Biochemist: The target is an OB domain-containing protein from Actinomycetota, possibly a single domain of it: MAFRKLLHRLTTSDAELDRERLQQFCRDVPGVTPIAEAEPRQEITVAGEISSLRIVPRAGTPSLEVTVKDGSGSLVIVWTGRRHIPGVAPGRRLVVSGRGTPHGSNGRLSLLNPRYELL

The starting binder is a nanobody, numbered sequentially along its chain: EVQLLESGGGLVQPGGSLRLSCAASGRTQSLYATGWFRQAPGKGREFVATITFILGRTYYGDSVKGRFTISRDNSKNTAYLQMNSLRAEDTAVYYCAAADFGDDEVVRPSDYDYWGQGTQVTVSS

Predicted complex (target, then binder):
């Protein structure tokens, strides 16, 4: 067991090791589903790390779009009417819960104004 | 918009127990935390307890640690404050509050966006 873990670390890129660590971290958060296994049009709870944010104007008001990844996939959070939420920044980890809907044509889900908790 | 309705206040003897309830209605699906504050005459609002919605993390004011327990029933959209070993200094109006957003501990009144009308708790012999 220990030898296989050592060999894996020696033969795996830093980026892949970071993804695996993130995936393990998220799996250990109580009550979460991996993003890759989340299904649309039902309540989902996922954990992940914020990889990017952007402000998207819609009908003259800002929306904060936040991309979250957990090592298995990614999803988008949309908070309407805001440019900033305290603590929500790249590199921050959180758990988020809400109803997932398809985001664009690529199969990613989005959560509109979800419930969240910073980790 | 979120509406909060407290219930369960009353008169109780020292050493007694009381359970407060806070029923939430409206746009509750995006709430971060629900908490309790109290206000005695001539004083500001004092933090009592808070509970987060997703992980159920709890925080307590120093004066109530070990005696009060906050809990939540998500199926009823209701938070509870179990108050044990009550003392005269626990006499106050108890307010339920809810917050849309939080950073760390949500312990100051300014962290909360919605407030109930309050329920009186009186601890007297």
């Amino acid at each position: 067991m220990a030898f296989r873990k050592l060999l894996h670390r020696l033969t795996t890129s830093d980026a892949e090791l970071d993804r695996e660590r993130l995936q393990q971290f998220c799996r250990d958060v109580p009550g979460v589903t991996p993003i890759a296994e989340a299904e649309p049009r039902q309540e989902i709870t996922v954990a992940g790390e914020i990889s990017s944010l952007r402000i998207v104007p819609r009908a003259g008001t800002p929306s904060l779009e936040v991309t979250v990844k957990d090592g298995s996939g990614s999803l988008v959070i949309v908070w309407t009417g805001r440019r900033h939420i305290p603590g929500v920044a790249p590199g921050r980890r959180l758990v988020v819960s809400g109803r997932g809907t398809p985001h664009g044509s690529n199969g990613r889900l989005s959560l509109l104004n979800p419930r969240y908790e910073l980790l | 918009e979120v509406q909060l309705l407290e219930s369960g206040g009353g008169l109780v003897q020292p050493g007694g127990s009381l359970r407060l309830s806070c029923a939430a209605s409206g746009r509750t699906q995006s709430l971060y935390a629900t908490g309790w504050f109290r206000q005695a005459p001539g004083k500001g609002r004092e933090f009592v307890a808070t509970i987060t919605f997703i992980l159920g993390r709890t925080y307590y004011g120093d004066s109530v640690k070990g005696r009060f327990t906050i809990s939540r029933d998500n199926s009823k959209n209701t938070a509870y404050l179990q108050m044990n070993s009550l003392r005269a200094e626990d006499t106050a109006v108890y307010y339920c509050a809810a917050a849309d957003f939080g950073d760390d501990e949500v312990v100051r009144p300014s962290d909360y966006d919605y407030w109930g009308q309050g329920t009186q708790v009186t601890v007297s012999s």

Where do they meet?

Structural biologist: Mainly on the target strands carrying Val95 to Ser97 and Arg115 to Leu118, and the loop around Arg82. All three binder CDR loops take part. These structures and outcomes come from prediction, and real binding may differ.

Biochemist: The first design combines p.Tyr32Gly in CDR1 with p.Thr52Ser, p.Ile54Gln and p.Gly56Arg in CDR2. Tyr32 rests against target Tyr116 and Glu117. Thr52 hydrogen-bonds to that glutamate, which Gly56 grazes, and Ile54 lies across both target strands. What happens to binding?

Structural biologist: It is predicted to become much weaker, with no reliable placement of the binder. Lost aromatic and hydrophobic packing is a plausible cause, but no single mutation can be blamed.

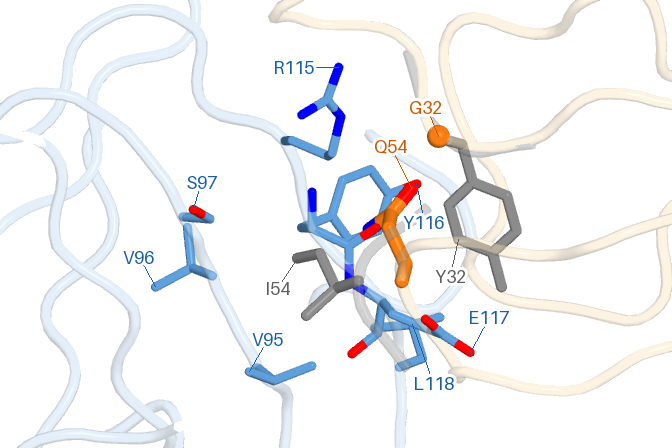
Binder p.Ile54Gln and p.Tyr32Gly, laid onto the earlier pose near target Val95 to Ser97 and Arg115 to Leu118, with old side chains gray, new ones orange and target residues blue. These views use one predicted model apiece and draw its polar contacts as dashes; the text follows the consensus of the predictions, so the two can differ.

Biochemist: Back on the starting design, take p.Thr28Ile, p.Ser30Tyr, p.Arg57Leu and p.Asp103Phe. Thr28's backbone hydrogen-bonds to target Arg115, while Ser30 and CDR3's Asp103 only skim the target. Arg57, in CDR2, forms a salt bridge with target Glu117 and a hydrogen bond to Leu118's backbone. True or false: this binds less tightly?

Structural biologist: True, and by a lot in the prediction. Ile28 keeps the backbone bond, Tyr30 leans on target Asn113, and Phe103 finds no lasting partner. Leucine cannot make Arg57's polar bonds, which probably contributes.

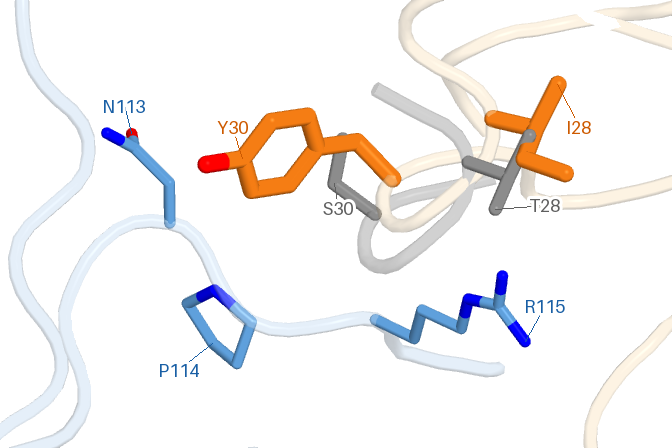
Binder p.Ser30Tyr and p.Thr28Ile beside target Asn113, Pro114 and Arg115.

Biochemist: In CDR3, Asp104 brushes target Arg92. Is p.Asp104Glu better, worse or a tie?

Structural biologist: A predicted tie, so it is not kept. The longer acid makes no stable contact, suggesting a marginal interaction here.

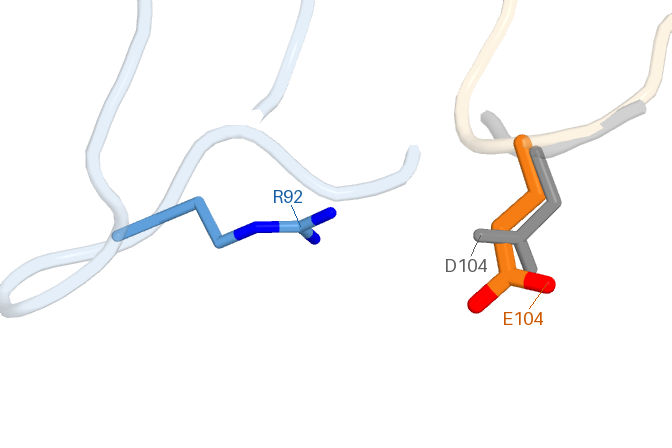
Binder p.Asp104Glu with target Arg92.

Biochemist: Gly102, in the same loop, hydrogen-bonds through its backbone to target Tyr116. Would p.Gly102Ser help or hurt?

Structural biologist: Neither, really, according to the model, so glycine stays. Serine preserves the backbone bond, and binder Phe101 now also touches target Pro86. A small side chain seems to fit.

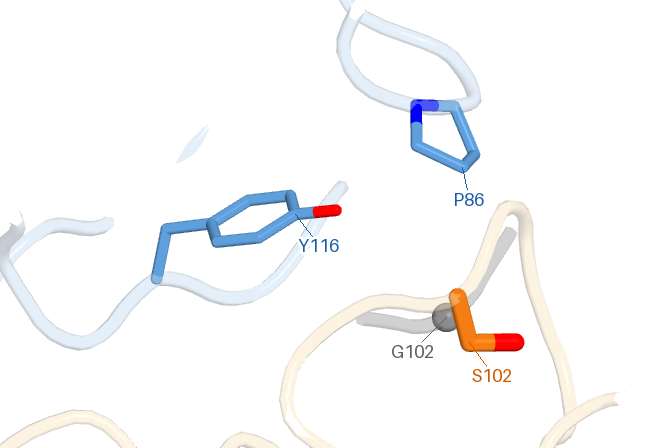
Binder p.Gly102Ser near target Pro86 and Tyr116.

Biochemist: Consider p.Leu31Tyr, p.Ile54Pro, p.Leu55Met and p.Gly56Lys. Leu31's backbone bonds to target Arg115, Ile54 covers the two strands, and Gly56 skirts Glu117. Leu55 sits against target Val95 and Glu117, with a backbone bond to the latter. Is this worse than the best design so far?

Structural biologist: Yes, it is predicted to be far worse, and its pose is uncertain. Proline restricts the backbone and may distort CDR2, though the other mutations could matter as much.

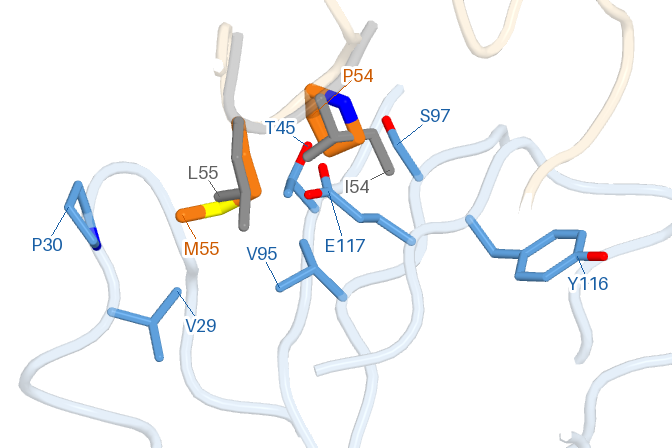
Binder p.Ile54Pro and p.Leu55Met, with target residues including Val95, Ser97, Tyr116 and Glu117.

Biochemist: Now p.Arg57Lys alone, at the residue linking target Glu117 and the Leu118 backbone. Beneficial, detrimental or neutral?

Structural biologist: Detrimental, in the model. Lysine hardly reaches either partner, and a new backbone bond from binder Ile54 to Glu117 does not compensate. Charge alone seems insufficient: arginine's broad guanidinium group can engage both partners at once.

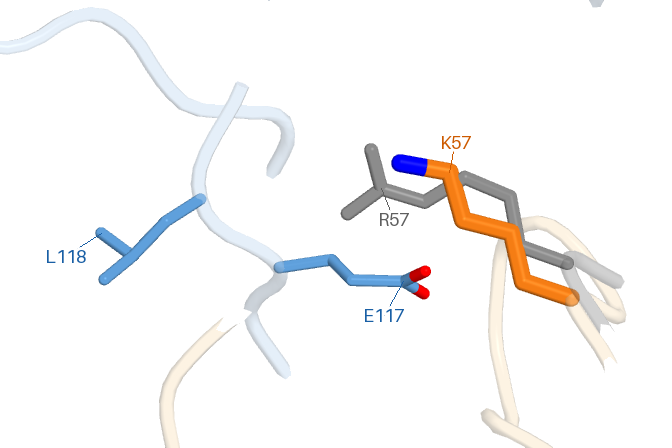
Binder p.Arg57Lys with target Glu117 and Leu118.

Biochemist: Thr52 both touches and hydrogen-bonds to target Glu117. What does p.Thr52Val do to binding?

Structural biologist: Predicted binding weakens. Valine has nearly the same shape and retains the packing, so the missing hydroxyl and its hydrogen bond are the likely cause.

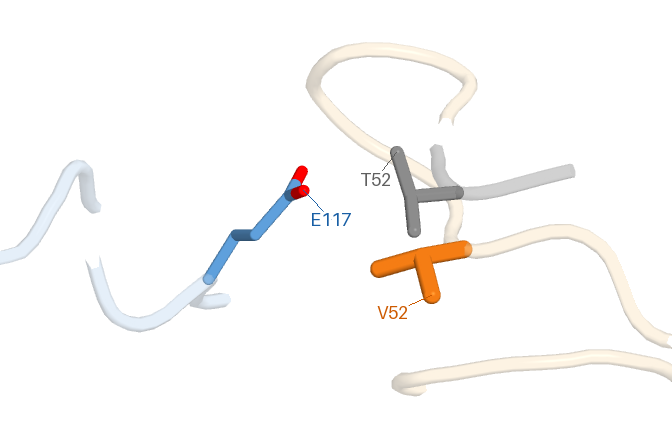
Binder p.Thr52Val beside target Glu117.

Biochemist: Next come p.Phe53Leu, p.Leu55Asp, p.Gly102Val and p.Asp104Asn. Phe53 lies against target Arg115 and Leu55 against Val95 and Glu117, while Gly102 bonds to Tyr116 and Asp104 grazes Arg92. True or false: binding is less tight?

Structural biologist: True, it is expected to be far less tight, and no dependable pose emerges. Asp55 would put an acid beside a hydrophobic valine and another acid, but its effect cannot be separated from the rest.

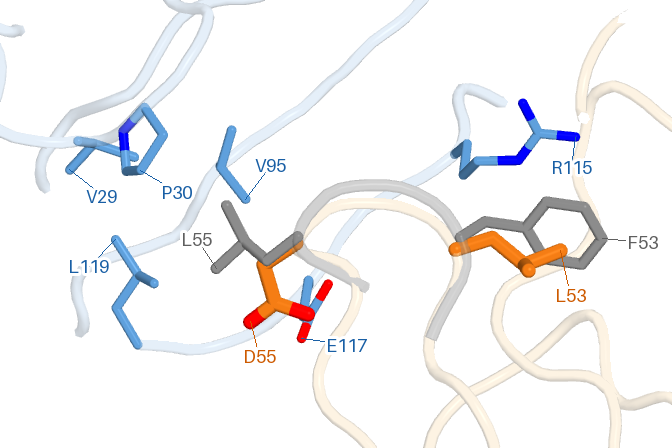
Binder p.Leu55Asp and p.Phe53Leu, laid onto the earlier pose near target Val95, Arg115 and Glu117.

Biochemist: How would you rate p.Arg57Gly, which removes the side chain that meets target Glu117 and Leu118?

Structural biologist: Much worse, as computed. Glycine has no persistent target contact. It lacks even lysine's charge and may loosen the loop, which would fit the larger loss.

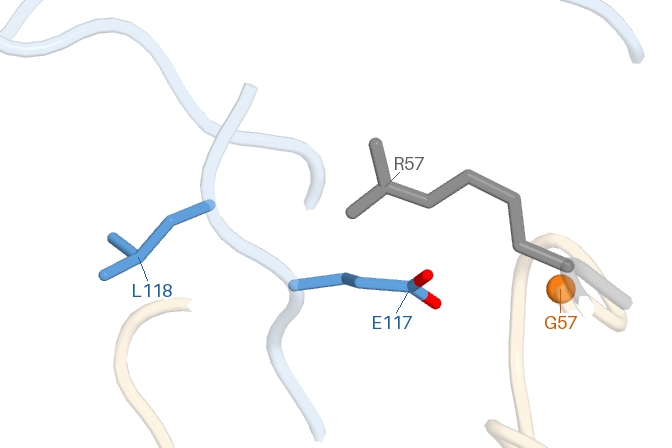
Binder p.Arg57Gly with target Glu117 and Leu118.

Biochemist: In CDR3, Asp100 just grazes target Tyr116, and Val106 has no regular partner. Would p.Asp100Ile with p.Val106Phe help or hurt?

Structural biologist: The pair is predicted to help, and this becomes the best design so far. Ile100 still only grazes Tyr116 and Phe106 stays clear of the target, so the contacts do not explain the gain.

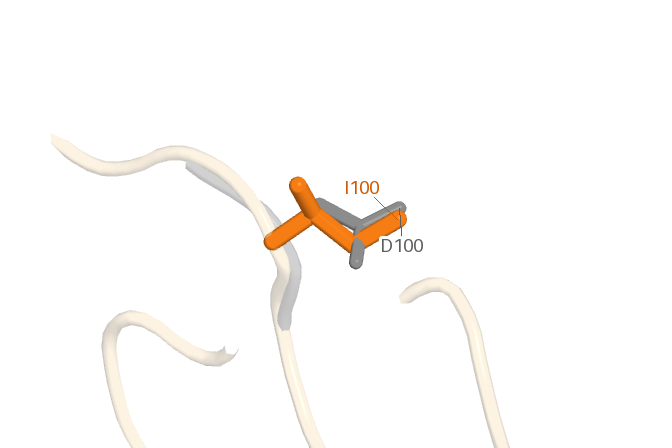
Binder p.Asp100Ile, with no target residue close enough to be drawn.

Biochemist: On that design, is p.Ile100Arg worse than leaving the isoleucine lightly touching target Tyr116?

Structural biologist: No, it is predicted to be better, and is carried forward. Arg100 sits near target Arg82, where like charges should repel, so again the contacts offer no explanation.

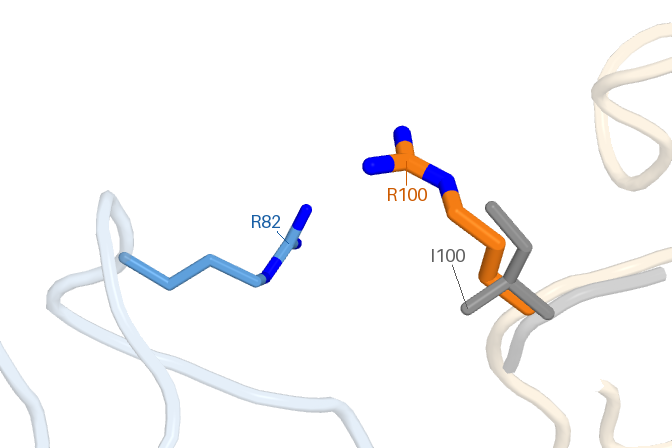
Binder p.Ile100Arg near target Arg82.

Biochemist: Now add p.Phe53Trp, p.Phe101Glu, p.Gly102Ala and p.Arg108Ser. Phe53 rests on target Arg115, and Phe101 started out against Arg82, Ile85 and Tyr116. Gly102 has its backbone bond to Tyr116, while CDR3's Arg108 has no fixed partner. Beneficial, detrimental or neutral?

Structural biologist: Beneficial in the prediction, so all four are kept. Trp53 stays on target Arg115, Glu101 forms a salt bridge with Arg82 and touches Pro86, and Ala102 keeps the backbone bond while reaching Leu118. Ser108 stays out of contact. Binder Ile54 packs more against target Ser97, while Asp104 loses a salt bridge to Arg92 present in the preceding design. The new charge pairing and packing may both contribute.

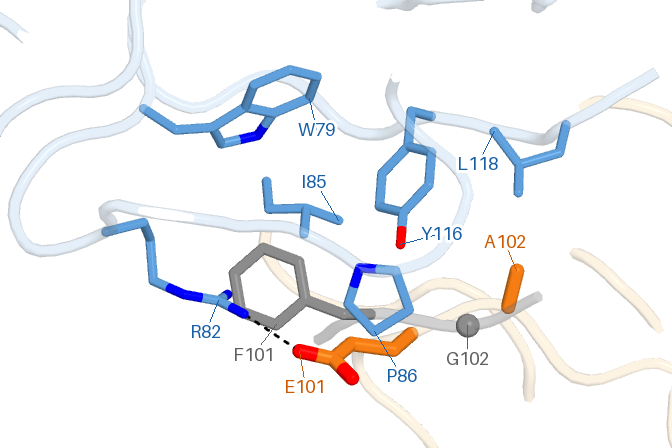
Binder p.Phe101Glu and p.Gly102Ala, with target residues including Arg82, Pro86, Tyr116 and Leu118.

Biochemist: What follows from reverting just p.Ala102Gly, where alanine meets target Tyr116 and Leu118?

Structural biologist: Modelled binding becomes weaker, so alanine stays. Glycine loses both the packing and the backbone bond. In this version of the loop, the methyl group probably fills space and steadies the backbone.

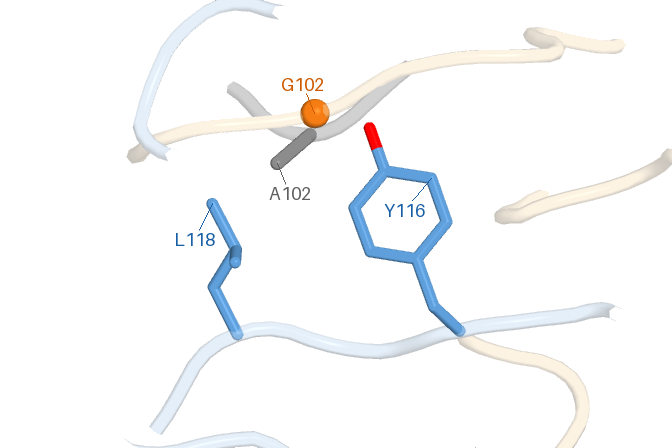
Binder p.Ala102Gly beside target Tyr116 and Leu118.

Biochemist: Trp53 lies on target Arg115. True or false: p.Trp53Glu binds less tightly than the best design so far?

Structural biologist: True, as predicted. Glutamate still touches Arg115 but forms no salt bridge. A broad aromatic face seems to suit this arginine better than an opposite charge does.

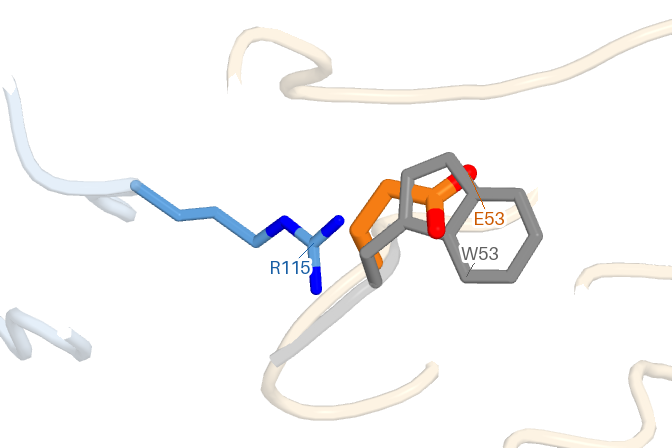
Binder p.Trp53Glu against target Arg115.

Biochemist: Take p.Tyr32Lys, p.Ile54Arg, p.Leu55Val and p.Glu101Asp. Tyr32 lies on target Tyr116 and Glu117 and now bonds to Leu118's backbone. Ile54 and Leu55 cover the patch around target Val95, and Glu101 pairs with Arg82. Better, worse or a tie?

Structural biologist: Far worse in the model, with no trustworthy pose. Putting charges where the binder packs against the strands may be costly, but the shorter side chains at 55 and 101 could share the blame.

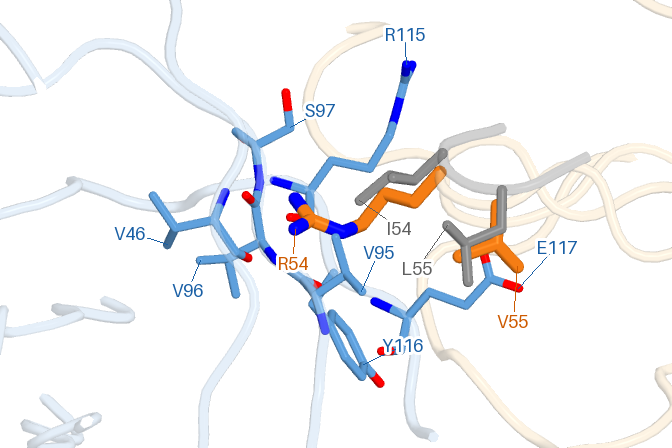
Binder p.Ile54Arg and p.Leu55Val, laid onto the earlier pose near target Val95 to Ser97 and Arg115 to Glu117.

Biochemist: Would p.Thr28Asp, p.Leu55Arg, p.Arg57Lys and p.Arg100Lys help or hurt? Thr28's backbone bonds to target Arg115, Leu55 touches Val95 and Glu117, Arg57 links Glu117 and Leu118, and Arg100 neighbors Arg82.

Structural biologist: They are predicted to hurt badly. Arg55 gains a salt bridge to target Glu117 and touches Leu119, but leaves Val95. Lys57 scarcely reaches Glu117, and Lys100 remains near Arg82. Binder residues 28 and 31 both lose their backbone bonds to target Arg115, though binder Asn77 gains a hydrogen bond to it. Lys57 was unfavorable alone and probably contributes here.

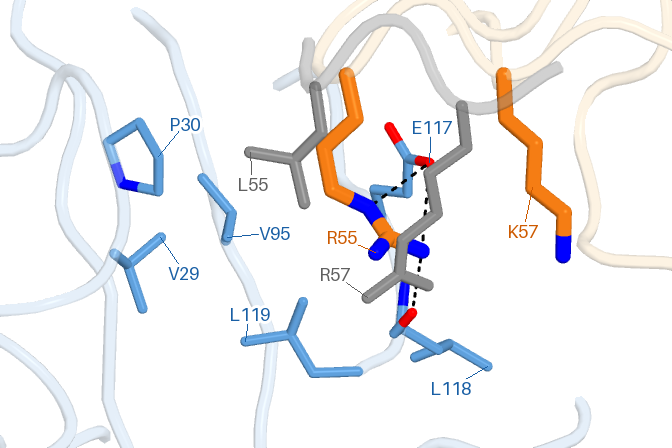
Binder p.Leu55Arg and p.Arg57Lys, with target residues including Val95, Glu117, Leu118 and Leu119.

Biochemist: Which design is best overall?

Structural biologist: The one carrying p.Phe53Trp, p.Asp100Arg, p.Phe101Glu, p.Gly102Ala, p.Val106Phe and p.Arg108Ser. It has a confidently modelled interface and is predicted to bind far better than the start: EVQLLESGGGLVQPGGSLRLSCAASGRTQSLYATGWFRQAPGKGREFVATITWILGRTYYGDSVKGRFTISRDNSKNTAYLQMNSLRAEDTAVYYCAAAREADDEFVSPSDYDYWGQGTQVTVSS

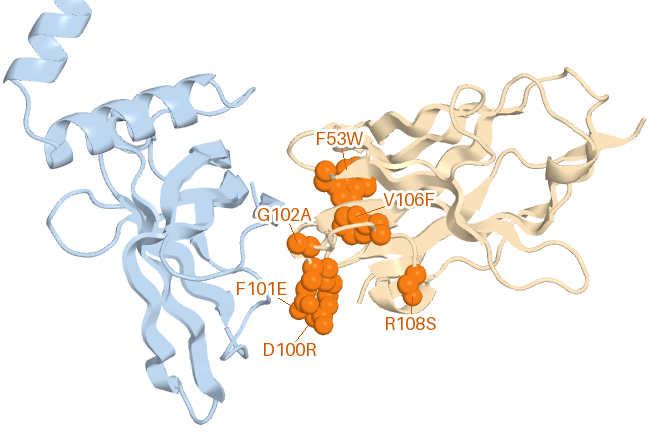
The final complex, with the target pale blue, the binder pale orange and side chains that differ from the start as orange spheres.

Biochemist: So what does this target want from a binder?

Structural biologist: The predictions favor binder Thr52 and Arg57 around target Glu117, an aromatic at 53 against target Arg115, and alanine at 102 beside target Leu118. Single mutations support each, although tryptophan is never compared alone with phenylalanine. Arg100 is also favored over isoleucine, for unclear reasons.

Less certain, because they change only in groups, are binder Tyr32 on target Tyr116 and Glu117, hydrophobic Ile54 and Leu55 over target Val95, Glu101 opposite target Arg82, and the CDR1 backbone bonds to target Arg115. The predictions argue against replacing Arg57, even with lysine, removing the hydroxyl at 52, putting glutamate at 53, or making combined changes that disturb 54 or 55.